How does a helical binder grip a patch of aliphatic side chains while also satisfying the exposed backbone and charged groups around its rim? That was the problem posed by this site on the S4 RNA-binding domain of tyrosine--tRNA ligase from Syntrophus aciditrophicus.

Here was the target: IPAYEIMHECGLCSSKSEARRLIAQGGGYVNENPIFAFDELITTEHLDRSGQIKLRKGKKKYMIIKV

And here was the starting minibinder, 80 residues long: SPTELFYILQGIARALMEASKNDPELRRKVLEILVGIWETYLEDTKGMPMSSLRRFLAEVVLAYAKRERAEENRKAAAAQ

Predicted starting complex, target first:
Amino acid sequence: IPAYEIMHECGLCSSKSEARRLIAQGGGYVNENPIFAFDELITTEHLDRSGQIKLRKGKKKYMIIKV
Amino acid sequence: SPTELFYILQGIARALMEASKNDPELRRKVLEILVGIWETYLEDTKGMPMSSLRRFLAEVVLAYAKRERAEENRKAAAAQ
Repeated sequence: IPAYEIMHECGLCSSKSEARRLIAQGGGYVNENPIFAFDELITTEHLDRSGQIKLRKGKKKYMIIKV
Repeated sequence: SPTELFYILQGIARALMEASKNDPELRRKVLEILVGIWETYLEDTKGMPMSSLRRFLAEVVLAYAKRERAEENRKAAAAQ
């Protein structure tokens, strides 16, 4: 799933356009790593040992996908 | 609905994993069942209107079950 799409669909961004701008500004993160391209794929490989994928908008807003 | 079914199945999966956490043989059987359940879910919902996020969530739980199955199988092989 593209990063801008999941950032919108998970509720961190109110629109795909907001998600694109956020990522372009370096403000979108997956598992604490910056997302560099708006269409960077978030995959099942991002699943950590605890069974989670953490998405973050800026410093303090995040959403956790849990198994 | 596919969404309601997903959350029902996830609740069942979590309960089975908890119930089998201290019995490696039972846990391996549970993981085989869960892989089958999630593969069937993805196949049966194919072509239904479903958000990209919901389909991705199903792929995530399947990937987790497969990873846990592989780990349990390695533990069982090492114990033999």

Every structure and change in binding that I describe was predicted by a computational model, and none was observed in an experiment.

At the start, the binder's third helix supplied most of the interface. Its F56 sat among target I1, I6, I42, T43 and I53, with binder L53, L57, V60, V61, A63 and Y64 extending the packing. Binder R67 hydrogen-bonded to the backbone of a target loop, while Q10 and R14, on the first helix, held the backbone at the end of the target chain.

The first step combined S52N, V61E, A63F and R67W, and it ranked far lower than the start. The model could not place this variant with confidence. The original residues had touched target I1, E5, V67, T44 and the backbone from L47 to R49, so several regions were disturbed together and no single edit could be blamed.

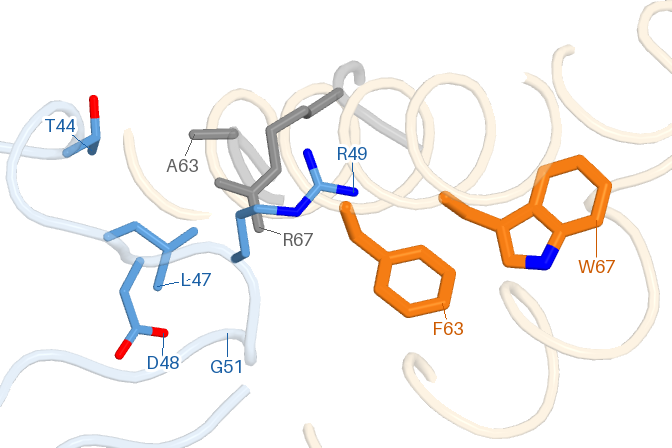
R67W and A63F, laid onto the earlier design's pose near target T44, L47, D48 and R49, with old side chains gray, new ones orange and target residues blue. Throughout, dashed lines are the polar contacts of just the one model drawn; the text goes by what most predictions agree on, which may be fewer bonds.

Next came Q10F, S52R, L53R and L57Y, a set strongly disfavored by the calculation. Again no reliable complex emerged. Binder L53 had rested against target I6 and E9, and L57 against I65. Added charge and bulk may have spoiled that fit.

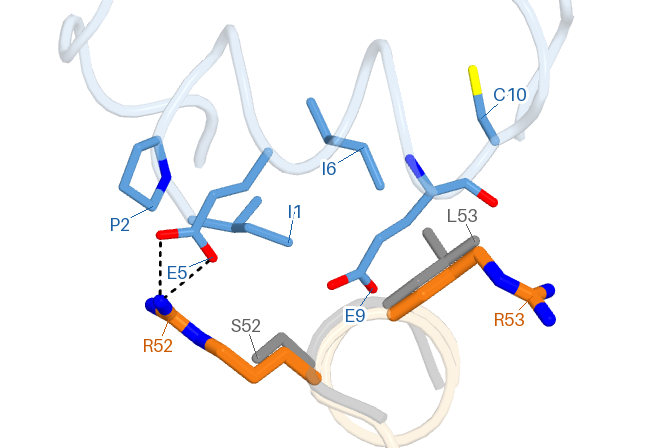
L53R and S52R beside target I1, E5, I6 and E9.

With A19M, D44R, R54I and V60N, the design underperformed badly in silico, and its position on the target became uncertain. Of the replaced residues, only V60 had made a lasting contact, with target L47, but the other edits could have acted through the binder's own fold.

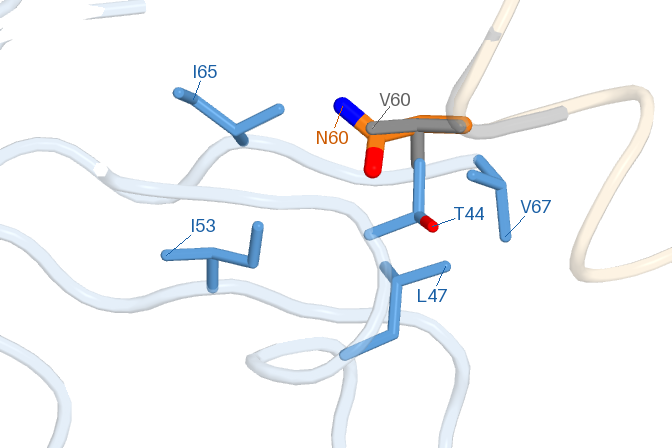
V60N near target T44, L47 and I53.

R14K, on its own, was predicted to weaken binding. The arginine had hydrogen-bonded to the backbone of target V67, whereas lysine only grazed that residue. Since the charge was preserved, the likely loss was arginine's reach and hydrogen-bonding geometry.

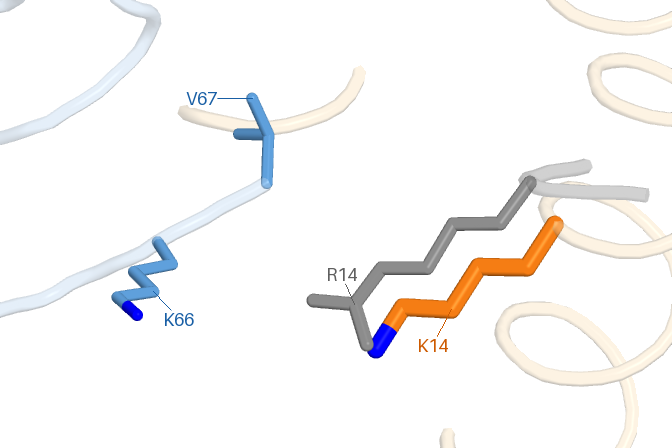
R14K beside target K66 and V67.

V60W was computed to be highly unfavorable. Valine had fitted against target L47, but tryptophan left the model without a dependable arrangement. An indole in the middle of the binding face was probably too large.

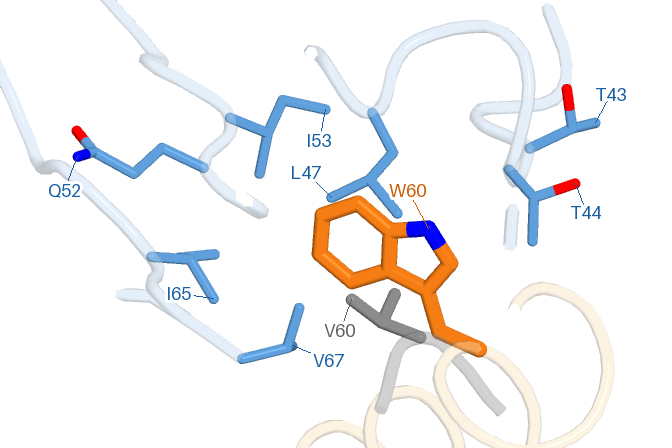
V60W among target T44, L47, I53 and V67.

V61A left the ranking about level, so the starting design stayed in place. Alanine kept little of valine's contact with target V67, while binder R14 began to pack there, perhaps making up the difference.

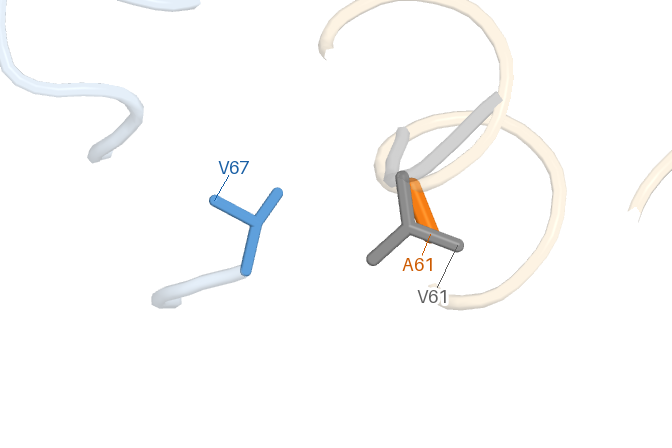
V61A next to target V67.

For V60I, the calculation showed no real preference, and the edit was not kept. Isoleucine reached beyond target L47 to T44 and I53, and binder Q10 gained packing with target V67. Broader contact did not, by itself, bring a predicted benefit.

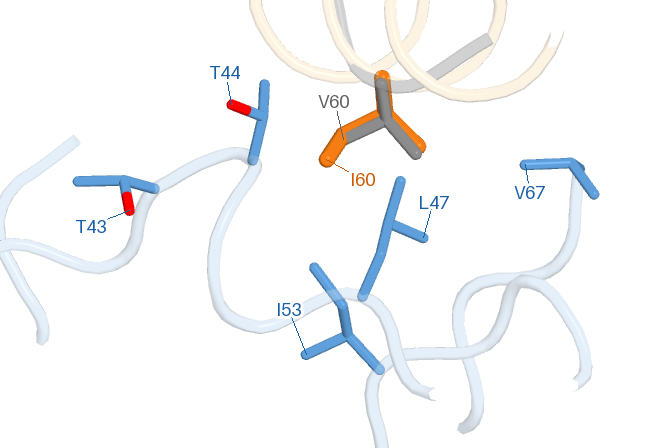
V60I with target T44, L47 and I53.

V60N, this time alone, outperformed the start in silico and became the best design so far. Asparagine still lay against target L47, while binder Q10 gained contact with target V67 and binder Y64 with target S50. A compact polar side chain may have let the helices settle differently, although no new hydrogen bond explained the gain. Evidently this edit had not been enough to sink the earlier combination.

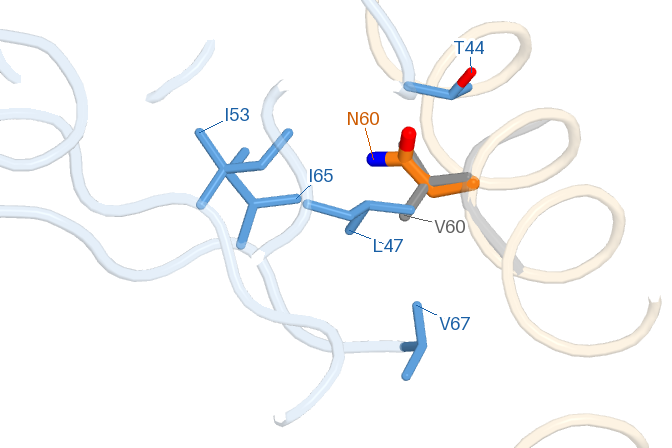
V60N facing target T44, L47 and I53.

On that new background, L53I ranked lower. The backbone hydrogen bond to target E9 survived, but packing shifted from target I6 and E9 to E9 and C10. Isoleucine branches closer to the backbone than leucine, and its shape apparently made I6 harder to reach.

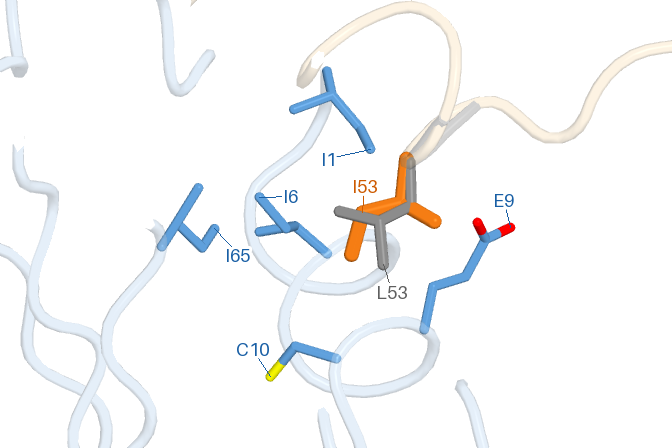
L53I against target I6, E9 and C10.

The following step joined A13F, A19M, R54V and N73L, and it was favored by the calculation, so all four were carried forward with V60N. Only F13 made a persistent contact, laying its ring on target V67. Meanwhile, binder Q10 stopped packing on that valine, and binder S52 on target I1. The new hydrophobic contact was a plausible cause, but it was never isolated from the other edits.

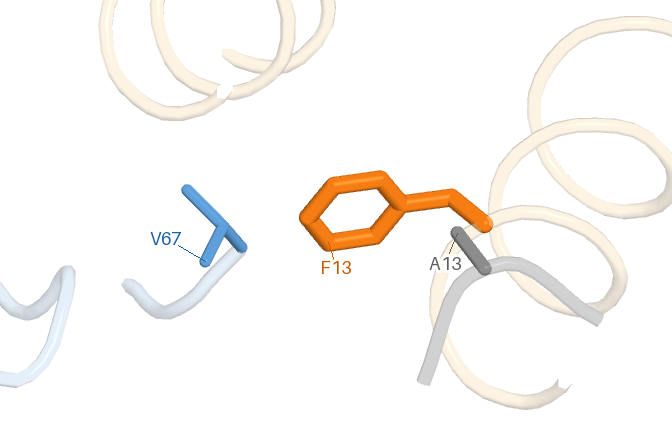
A13F beside target V67.

Q10F was predicted to weaken binding greatly. By then, the glutamine only brushed target K66 and V67. Phenylalanine packed against V67, but binder R14 lost its hydrogen bond to that residue's backbone, suggesting that another ring in this corner displaced a more valuable polar contact.

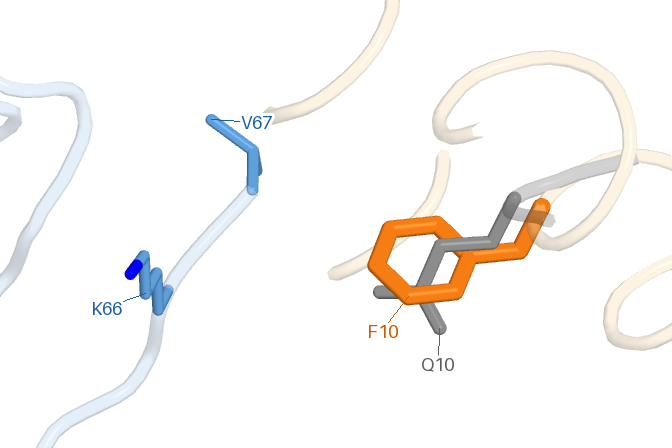
Q10F near target K66 and V67.

L53E ranked far below the best design so far. Leucine had covered target I6 and E9, and with glutamate there was no trustworthy binding geometry. A carboxylate would presumably be costly to bury against I6 and would also repel E9.

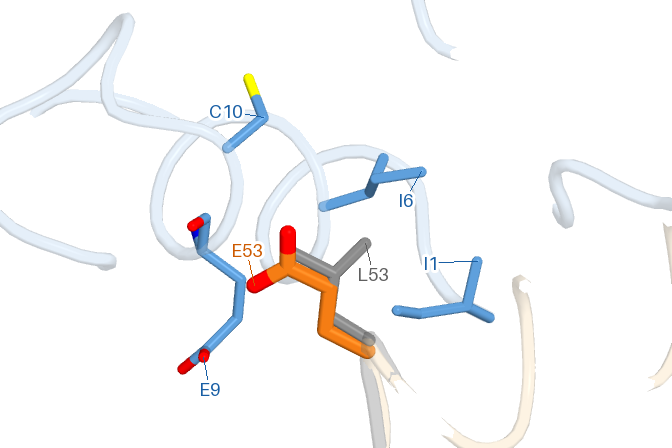
L53E, overlaid on the earlier design's pose, with target I6, E9 and C10.

Together, F13R, L53F, L57Y and R67P were heavily disfavored by the calculation, which could not settle on a complex. The set removed the ring on target V67, altered the side chains facing target I6 and I65, and took away the arginine that held the loop. Proline could also have distorted the third helix, but these effects could not be separated.

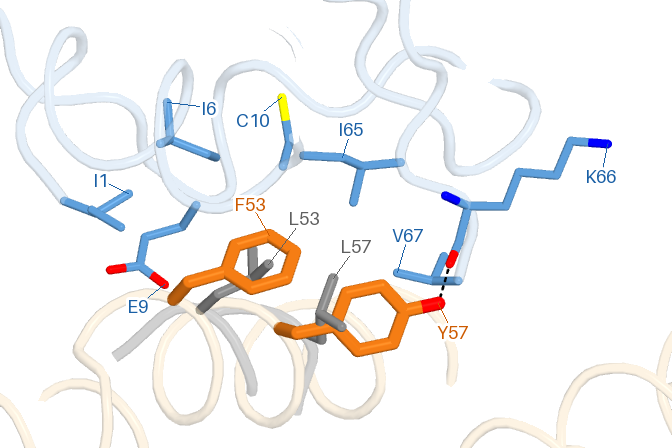
L53F and L57Y near target I6, E9 and I65.

Another combination, F13L, R14N, L53K and E59L, underperformed by a wide margin in silico and could not be positioned reliably. Binder E59 had hardly met target T44, so suspicion fell more naturally on the other positions, which had engaged target V67, I6 and E9. That remained an inference.

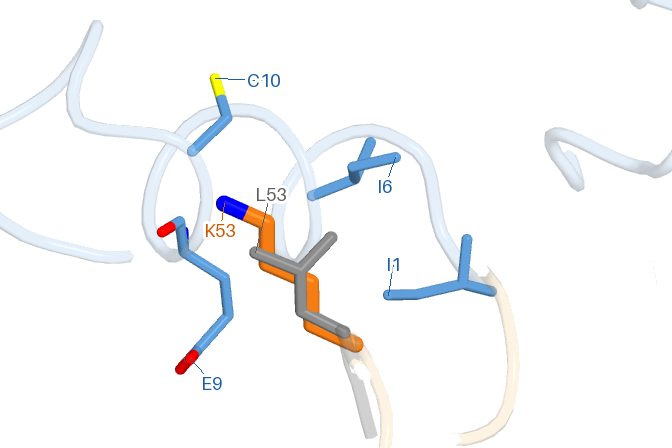
L53K, superimposed on the earlier design's pose, beside target I6, E9 and C10.

R14W was computed to be unfavorable. Tryptophan kept a hydrogen bond to the backbone of target V67, packed on that residue and removed a positive charge near target K66. However, binder F13 lost its own contact with V67, so the rings may have competed for one small surface.

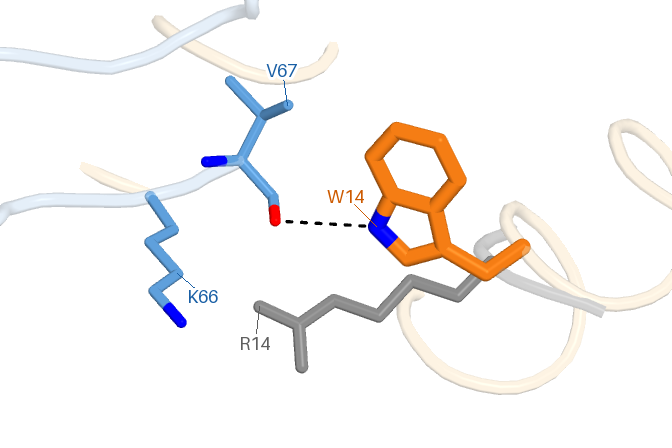
R14W with target K66 and V67.

L57Q was predicted to strengthen binding, and it joined the best design so far. Both leucine and glutamine made only glancing contact with target I65. Further along the helix, binder R67 exchanged its hydrogen bond to the backbone of target L47 for packing against R49. A polar residue may have suited this loosely packed position, but the contacts gave no clear explanation.

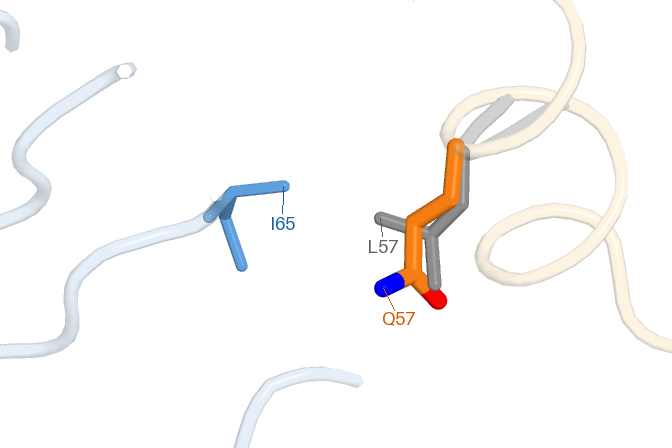
L57Q next to target I65.

With F56W, the design ranked much lower. Tryptophan remained in the hydrophobic patch, trading contact with target T43 for I65 and adding a hydrogen bond to the backbone of I42. Binder R67 also reverted to its earlier contacts. Those changes looked harmless, so my best guess was that the larger ring fitted the patch less comfortably.

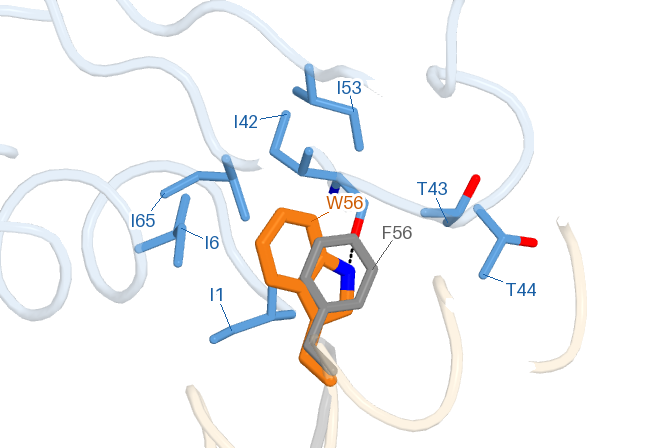
F56W among target I1, I6, I42, T43, I53 and I65.

N60G underperformed in silico. Packing on target L47 gave way to faint contacts with T44, L47 and V67. Binder Q57 now packed on target I65 and binder R67 reverted again, while R14 lost a hydrogen bond it had formed to the backbone of target K66. Glycine probably left a gap and may have loosened the helix.

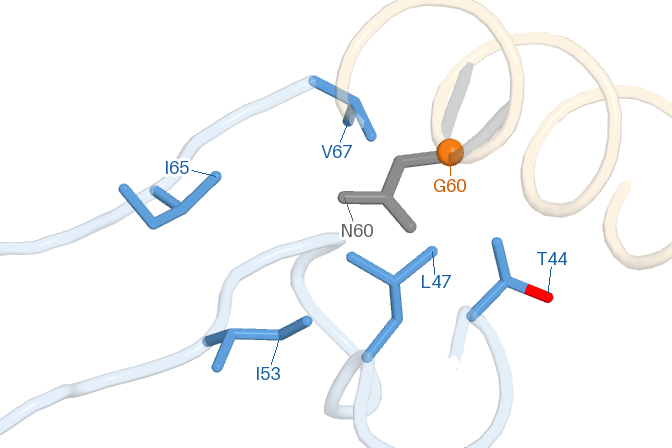
N60G near target T44, L47 and V67.

E71Q made no appreciable difference to the calculation and was not retained. Neither side chain engaged the target consistently. Binder R67 once more regained its bond to target L47 and gave up packing on R49, which suggested that this switch alone explained little of the preceding outcomes.

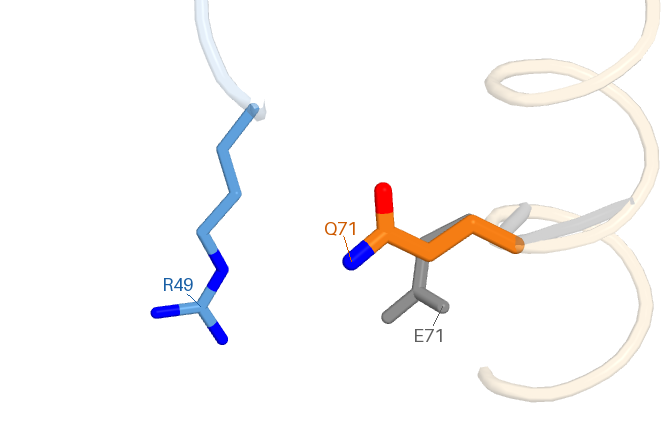
E71Q with target R49.

The best design overall therefore carried A13F, A19M, R54V, L57Q, V60N and N73L. It ranked far higher than the start, and its interface was predicted with confidence.

This was its sequence: SPTELFYILQGIFRALMEMSKNDPELRRKVLEILVGIWETYLEDTKGMPMSSLVRFQAENVLAYAKRERAEELRKAAAAQ

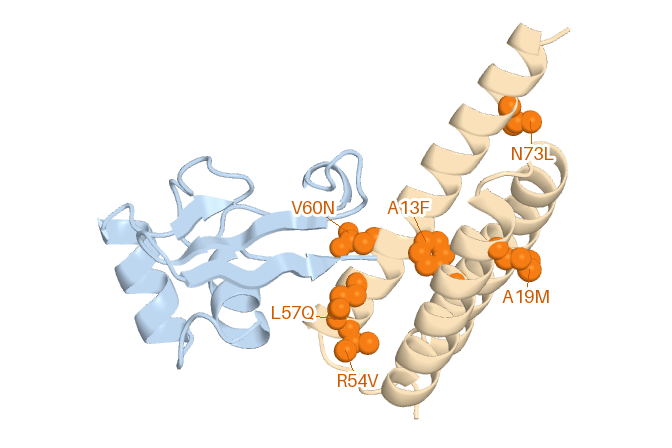
The whole final complex, with the target pale blue, the binder pale orange and side chains that differ from the start shown as orange spheres.

So what did this target want? At the hydrophobic center, the predictions favored precise shapes: phenylalanine at binder position 56, among the target's isoleucines, and leucine at 53, against target I6 and E9. Nearby, they preferred a compact asparagine at binder position 60 and glutamine at 57. Binder S52, A63, Y64 and R67 completed the rim, meeting target E5, T44, G51 and the D48 and R49 backbone respectively, although none was tested alone.

At the target's chain end, the predictions favored binder Q10 and R14 as hydrogen-bonding partners for the backbone of K66 and V67. Binder F13 covered that valine as part of a favored group of edits, and position 61 tolerated alanine. The calculations argued against tryptophan at binder positions 56 and 60, glycine at 60, glutamate or isoleucine at 53, lysine at 14, and extra rings at 10 or 14. What they rewarded appeared to be close fit and well-placed hydrogen bonds, more than sheer side-chain size.